# Side-chain replacements in an antibody Fv against a phage XkdN-like protein

The target was a phage XkdN-like protein from Paenibacillus, possibly a single domain of it.

Target sequence: MSNQDKLQKYLEKGKAGRKDDIITVSADGEDWAVRRLTTMEVRRAYELAYEEDGTAKTMFNEIDVMIVKATENDFNWNDTELLKAFHCTTKFELPPRLLENPNDYSALSQAVRNFQETKDALLKEAKNSSGKTEKQAG

Starting Fv: VH: QVQLVQSGAEVKKPGASVKVSCKASGYTITEYDINWMRQAPGQGLEWMGWIDGNSYNTKYADKFQGRVTFTLDTSISTAYMELSRLRSDDTAVYYCARLVSAKSPKDYWGQGTLVTVSS VL: DVVMTQSPLSLPVTLGQPASISCRSSQSPSLFSRFSSVHWYLQKPGQSPQLLIYKKSNRASGVPDRFSGSGSGTDFTLKISRVEAEDVGVYYCMQVLVGTYTFGQGTKLEIK

A model of the two together, with the target as the first chain:
Amino acid sequence: MSNQDKLQKYLEKGKAGRKDDIITVSADGEDWAVRRLTTMEVRRAYELAYEEDGTAKTMFNEIDVMIVKATENDFNWNDTELLKAFHCTTKFELPPRLLENPNDYSALSQAVRNFQETKDALLKEAKNSSGKTEKQAG
Amino acid sequence: QVQLVQSGAEVKKPGASVKVSCKASGYTITEYDINWMRQAPGQGLEWMGWIDGNSYNTKYADKFQGRVTFTLDTSISTAYMELSRLRSDDTAVYYCARLVSAKSPKDYWGQGTLVTVSS
Amino acid sequence: DVVMTQSPLSLPVTLGQPASISCRSSQSPSLFSRFSSVHWYLQKPGQSPQLLIYKKSNRASGVPDRFSGSGSGTDFTLKISRVEAEDVGVYYCMQVLVGTYTFGQGTKLEIK
Repeated sequence: MSNQDKLQKYLEKGKAGRKDDIITVSADGEDWAVRRLTTMEVRRAYELAYEEDGTAKTMFNEIDVMIVKATENDFNWNDTELLKAFHCTTKFELPPRLLENPNDYSALSQAVRNFQETKDALLKEAKNSSGKTEKQAG
Repeated sequence: QVQLVQSGAEVKKPGASVKVSCKASGYTITEYDINWMRQAPGQGLEWMGWIDGNSYNTKYADKFQGRVTFTLDTSISTAYMELSRLRSDDTAVYYCARLVSAKSPKDYWGQGTLVTVSS
Repeated sequence: DVVMTQSPLSLPVTLGQPASISCRSSQSPSLFSRFSSVHWYLQKPGQSPQLLIYKKSNRASGVPDRFSGSGSGTDFTLKISRVEAEDVGVYYCMQVLVGTYTFGQGTKLEIK
């Protein structure tokens, strides 16, 4: 595969735009439409949750940001009465407060995280081809 | 001057709980995290988790999840670590610390609290 | 979870000679790899740990300049240019990675 072939591939991806992959996740008696996040959206979630030295900088972690971003087309996390009712200063504090039952929070958070991992076809192909992330003897 | 002073040594039986206190002075405890570590006799340091002084949010190391609880009483500037369902391998010196971060270029460690678990 | 692997675990050194301790993080390269810092501690006999080096290479206040830290990627090194009697104790590396803290096993430094 030439360098021009790789360049053309990504030029075509840029022109085509991104189609959203969506799955449905049941939590707290509701169906949540979960969108697949881009690499940049996942990176931004970590930037919001952590300082560059690795210490936590806020009351929320990266998965709370990812939940909000992945479901924001299905749920209005910016509703001011909701934020007030749950005593939140930012929407990213809402997911664990809204989903108080740990099983419901876990159902949504695990689905959001796992969906990002299965969506990364290039990373999956590299892992399968190299064997670095698969079980190997020794 | 920042100082963390811990409660005294404790002897416990298996199955009991222990609650170690860590009194902070010389700074406003709601502005920083308190981390908890332990060290079994002759062994290395092990991180147990932290409590955020501002939000009271906690993070626990996986090994201790479900057995440890961190709390904070800001009226007396004191953090607490409670470890339940004690086993003999929980015998250790327990430390509280305010560790280096973007907000603090210095560490401050408590003097340590020996907890002995024996029948 | 991350494992920090120190080498050597026991380090006998002749007074006045250099010493070097390595530490390797098991973290994989990832989108969150940059939200990390590595620190070095000395625990002298009977004392609480004390910070020596923070954020890989910065000496903590009061630490002699014979101590230096370095590293790249997942590999980190603490060096002592000339070991003195007061340097005896156990040295720990510790990584902070996305809100999680991990100590190495420790390296016991002794004078031969």

The site centred on a target loop, Y50 to M59, which contains the acidic run E51, E52 and D53, and on the preceding helix bearing Y46 and E47. Antibody residues are labelled heavy or light and numbered sequentially along each chain; unlabelled residues belong to the target. All structures and outcomes here were computed, and although plausible, none was verified by experiment.

(1) Light S36D + light V96D was predicted to bind far more weakly than the starting design. Light S36 had made a backbone hydrogen bond with E52, and light V96 had rested against G54 and T55. The candidate could not be placed reliably, but repulsion between the added carboxylates and the acidic loop is a plausible cause.

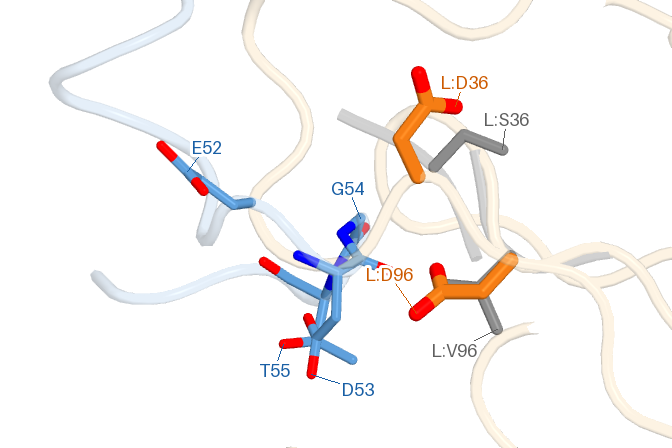
Light S36D + light V96D laid onto the earlier pose, with old side chains gray, new ones orange and target E52 to T55 blue. Only one of the repeated predictions is pictured each time, with dashes for its possible hydrogen bonds; a bond that most other predictions lack is treated as absent in the text.

(2) Light S36R + light Y101T greatly reduced predicted binding. Light S36 had paired with the E52 backbone, whereas light Y101 had only grazed T55. No dependable pose emerged to explain the loss, but a charge complementary to the loop was evidently not sufficient.

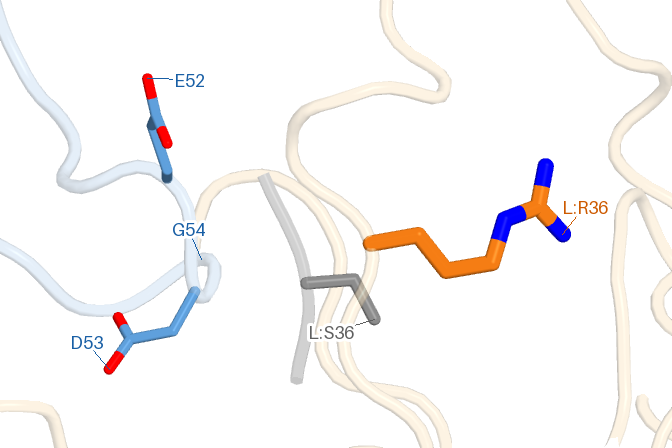
Light S36R beside target E52, D53 and G54.

(3) Light G99P + light Y101S was far inferior by the score. Light G99 had formed a backbone hydrogen bond with G54, and the new binding geometry was uncertain. Proline lacks an amide hydrogen and restricts the backbone, so it may have disrupted that pairing, although removing the light Y101 ring could also have mattered.

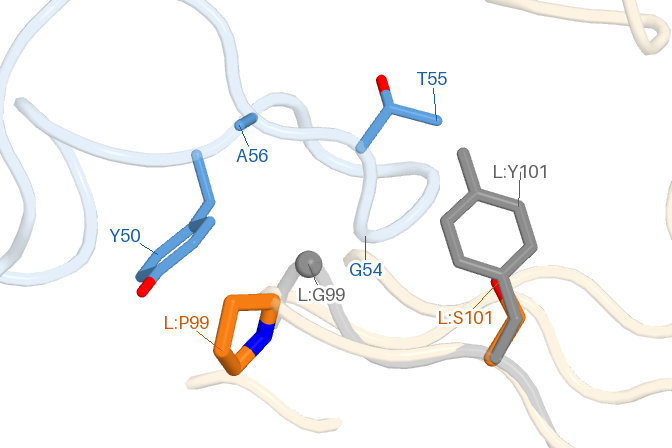
Light G99P + light Y101S laid onto the earlier pose, with target Y50, G54, T55 and A56.

(4) With heavy G53R + heavy S101N + light P29L, predicted binding was much weaker, and the starting design remained the best so far. Of the original residues, only heavy S101 had even brushed the target, at D53 and T55. The candidate had no reliable pose, leaving the loss unexplained.

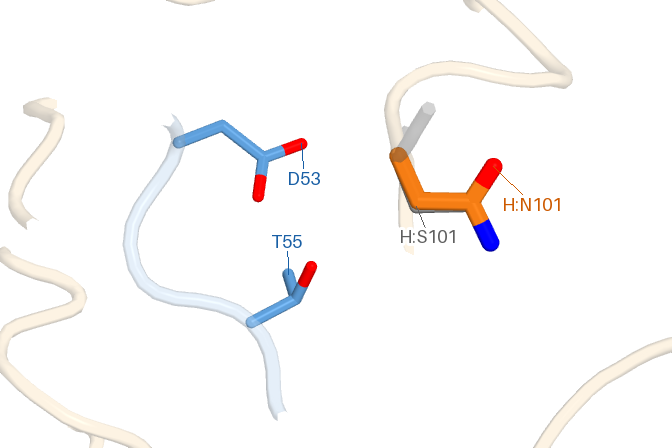
Heavy S101N near target D53 and T55.

(5) Heavy D33A + heavy A102S improved predicted binding and was carried forward. In a shifted pose, heavy S102 kept the alanine's backbone hydrogen bond to D53 and also lay against E51. Heavy position 33 made no persistent contact before or after. Removing its negative charge may have suited the acidic site, but the two replacements were not tested separately.

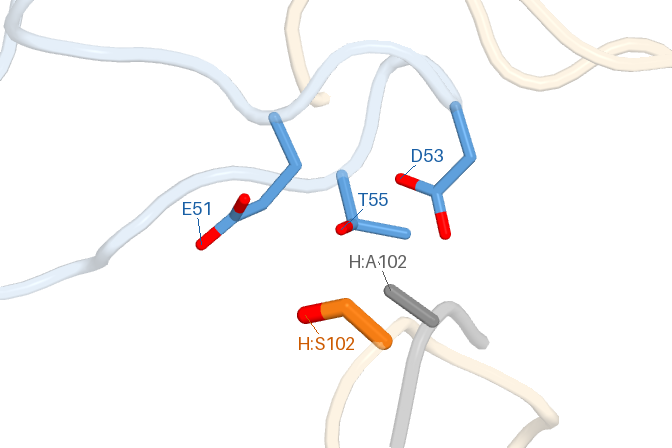
Heavy A102S with target E51, D53 and T55.

(6) Heavy D52G + heavy G53R + light R34P was predicted to bind more tightly and became the best design so far. Heavy position 52 gave up a hydrogen bond to T58 and light position 34 a salt bridge with E47, while heavy R53 only skimmed T58, M59 and E93. The pose moved, bringing heavy Y56 against P96 and R97 and heavy N57 against T58, at the expense of contacts with Y50, E51 and M59. The gain may have come from this reseating of CDR-H2.

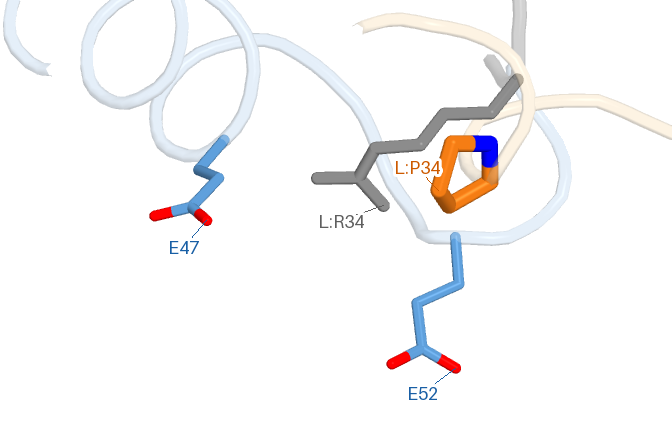
Light R34P with target E47 and E52.

(7) Heavy S101N + light S30G + light V98P left predicted binding essentially unchanged and was not adopted. Heavy N101 met T55 as serine had, light P98 covered Y46 and Y50 as valine had, and light position 30 stayed out of steady contact. Elsewhere, light F35 reached E52 while light S37 lost its backbone pairing with D53, so gains and losses may have cancelled.

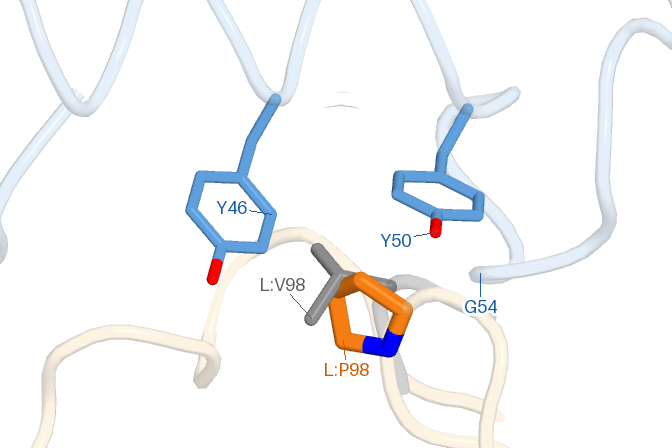
Light V98P with target Y46, Y50 and G54.

(8) Heavy Y32I + light S30G was superior by the score, and both replacements were kept. Their own contacts did not explain this: heavy position 32 still only grazed T58, and light position 30 had no steady partner. However, heavy W50 gained packing against Y50, and the light L31 backbone gained a hydrogen bond to R43. A flexible glycine next to light L31 might have eased that bond, though its presence in candidate 7 had brought no net gain.

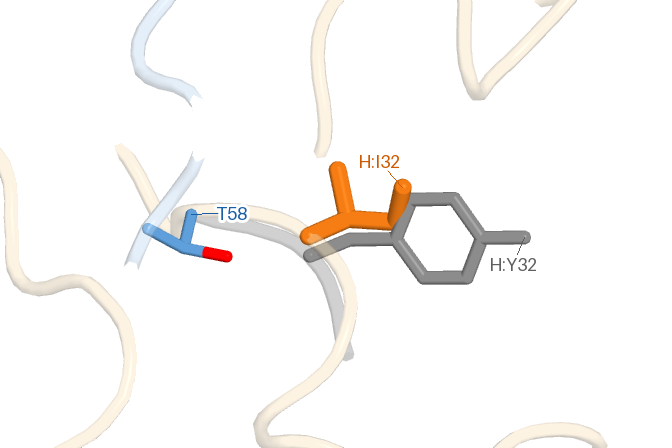
Heavy Y32I near target T58.

(9) Light F35R + light V96R + light V98M was predicted to diminish binding sharply relative to the best design so far. Light R35 retained contact with E47 and Y50 and added E51 and E52, light R96 formed a new salt bridge with D53, and light M98 stayed on Y46. Yet the pose shifted, breaking the heavy W50 contact with Y50 and the hydrogen bonds from heavy S102 to D53 and light L31 to R43. The longer side chains may have displaced more than their charge could repay.

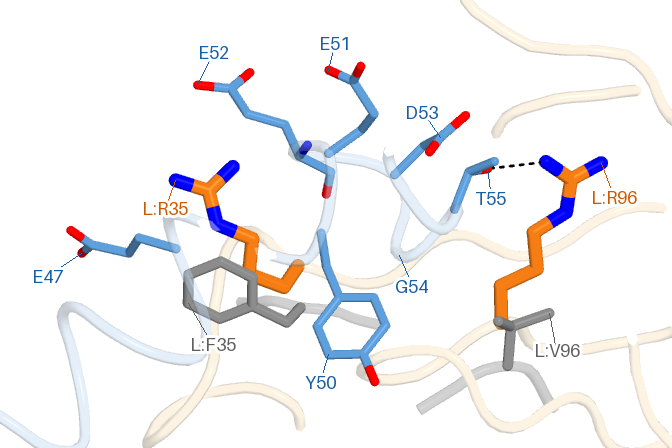
Light F35R + light V96R with target E47 and Y50 to T55.

(10) Predicted binding was far weaker with heavy G52H + heavy Y56M + light K55R. Where glycine had hardly reached T58, heavy H52 pressed against A56 and T58 and bonded to the T58 backbone. Heavy M56 kept P96 but lost R97, and light R55 lost the lysine's marginal contact with D53. The hydrogen bonds from heavy N57 to N61 and light L31 to R43 also disappeared, suggesting that the altered pose was a poorer fit.

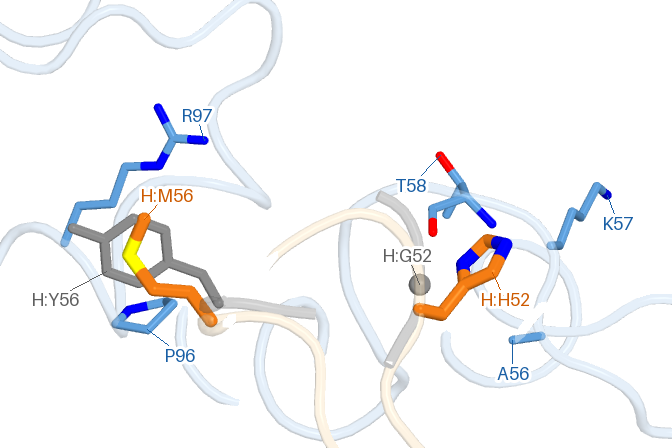
Heavy G52H + heavy Y56M with target A56 to T58, P96 and R97.

(11) Light P34G + light V96L reduced predicted binding. Leucine covered G54 and T55 just as valine had, and light position 34 remained peripheral. Light S36 and light S37, however, lost their backbone pairing with E52 and D53. Either a looser CDR-L1 or the bulkier leucine could have disturbed that alignment.

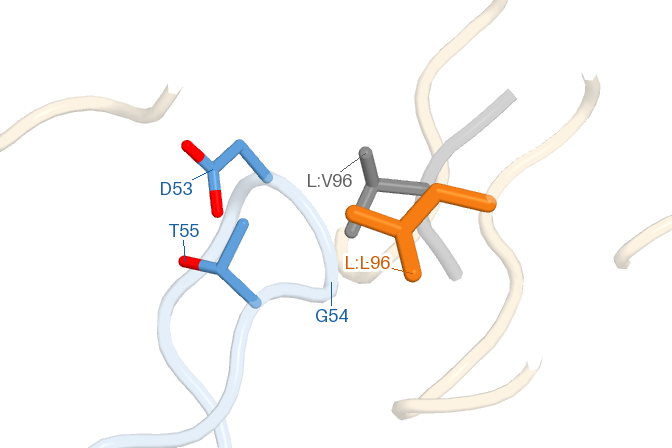
Light V96L with target D53, G54 and T55.

(12) Heavy R53G + light P34R, which restored two starting residues, was inferior by the score. In the best design so far, heavy R53 lay against M59 and formed a salt bridge with E93; glycine offered a backbone hydrogen bond with T58 instead. Light R34 merely brushed the acidic run, and heavy N57 lost its bond to N61 as the pose moved. This was consistent with a useful role for heavy R53 in this setting, without isolating it.

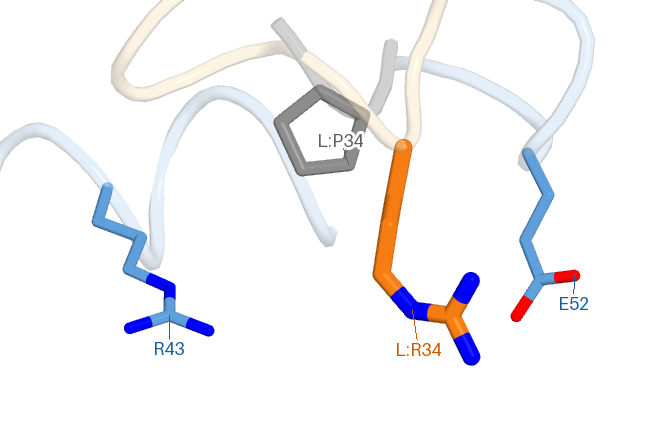
Light P34R with target R43 and E52.

(13) Heavy W50F + light V98Y was predicted to bind much more weakly. The smaller ring at heavy position 50 kept A56 but lost Y50, which light Y98 now engaged through packing and a backbone hydrogen bond. In the shifted pose, light F32 moved from Y46 to R43, and light L31 lost its bond to R43. Redistributing aromatic bulk around Y50 may have unsettled the light chain's fit on the helix.

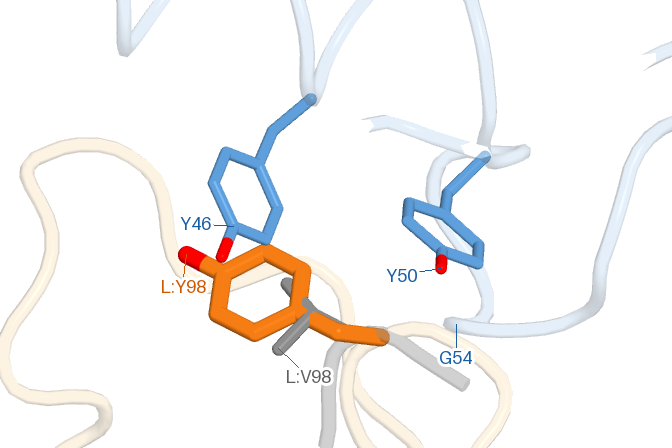
Light V98Y with target Y46, Y50 and G54.

(14) Heavy A33V + light F35Y was far inferior by the score. Heavy V33, like alanine, made only glancing contact. Light Y35 kept E47 but exchanged Y50 for E51 and E52, and heavy W50 also left Y50 as the pose changed. Loss of aromatic packing on this tyrosine probably contributed, despite the modest size of both replacements.

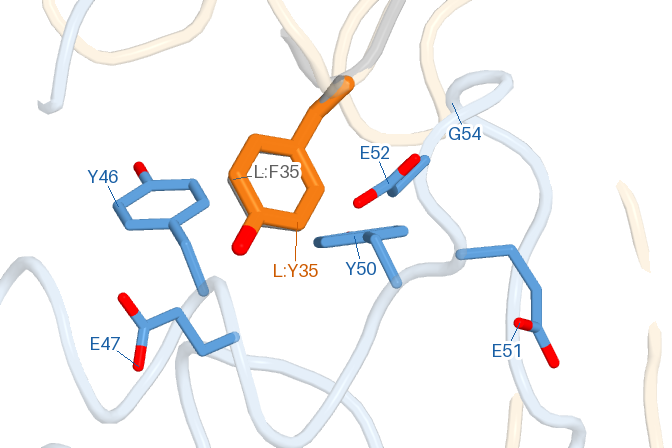
Light F35Y, with the old binder laid onto the new pose, beside target Y46, E47, Y50, E51 and E52.

(15) Heavy G52N + heavy N57F + light P34E was predicted to diminish binding. Heavy N52 barely reached A56, heavy F57 spread across A56 and T58 to N61 but lacked the asparagine's hydrogen bond to N61, and light E34 gained a salt bridge with R43. Meanwhile the pose shifted, parting heavy W50 from Y50 and breaking the light L31 bond to R43. The added contacts apparently did not compensate.

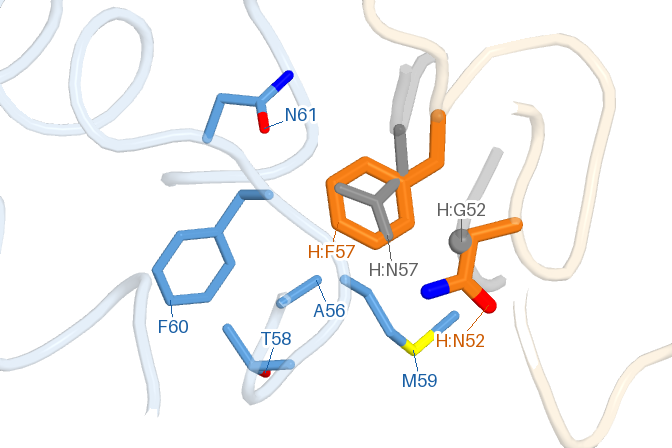
Heavy G52N + heavy N57F with target A56 and T58 to N61.

The best design overall was candidate 8, with a confidently modelled interface and far stronger predicted binding than the start. It carried heavy Y32I + heavy D33A + heavy D52G + heavy G53R + heavy A102S + light S30G + light R34P.

Final Fv: VH: QVQLVQSGAEVKKPGASVKVSCKASGYTITEIAINWMRQAPGQGLEWMGWIGRNSYNTKYADKFQGRVTFTLDTSISTAYMELSRLRSDDTAVYYCARLVSSKSPKDYWGQGTLVTVSS VL: DVVMTQSPLSLPVTLGQPASISCRSSQSPGLFSPFSSVHWYLQKPGQSPQLLIYKKSNRASGVPDRFSGSGSGTDFTLKISRVEAEDVGVYYCMQVLVGTYTFGQGTKLEIK

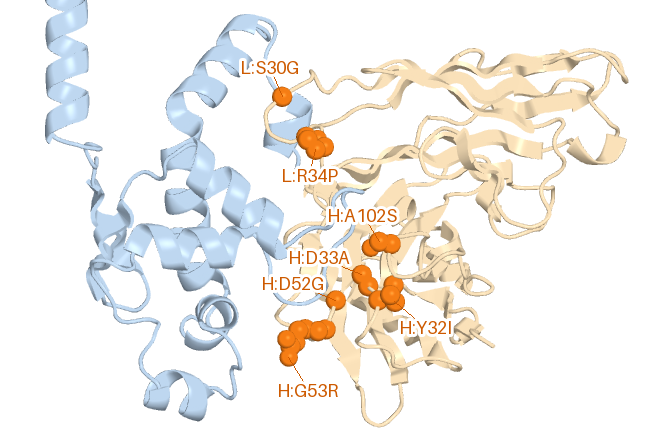
The final complex, with the target pale blue, the binder pale orange and side chains that differ from the start as orange spheres.

The predictions favored a binder that held the acidic loop largely through backbone hydrogen bonds from small residues: light S36 to E52, light S37 and heavy S102 to D53, and light G99 to G54. Around these, they favored a compact light V96 over G54 and T55, aromatic heavy W50 and light F35 on Y50, hydrophobic light F32 and light V98 on Y46, and the light L31 backbone bonded to R43. In CDR-H2, the preferred arrangement combined a minimal heavy G52 with cationic heavy R53 and heavy K59 facing E93 and E62, aromatic heavy Y56 on P96 and R97, and polar heavy N57 at N61.

The predictions disfavored candidates with charged residues at light positions 36 or 96, proline at light position 99, or replacements of heavy W50 or light F35, although each was tested only in combination. New salt bridges and broader packing did not improve predicted binding when they came at the cost of the established contacts with R43 and Y50.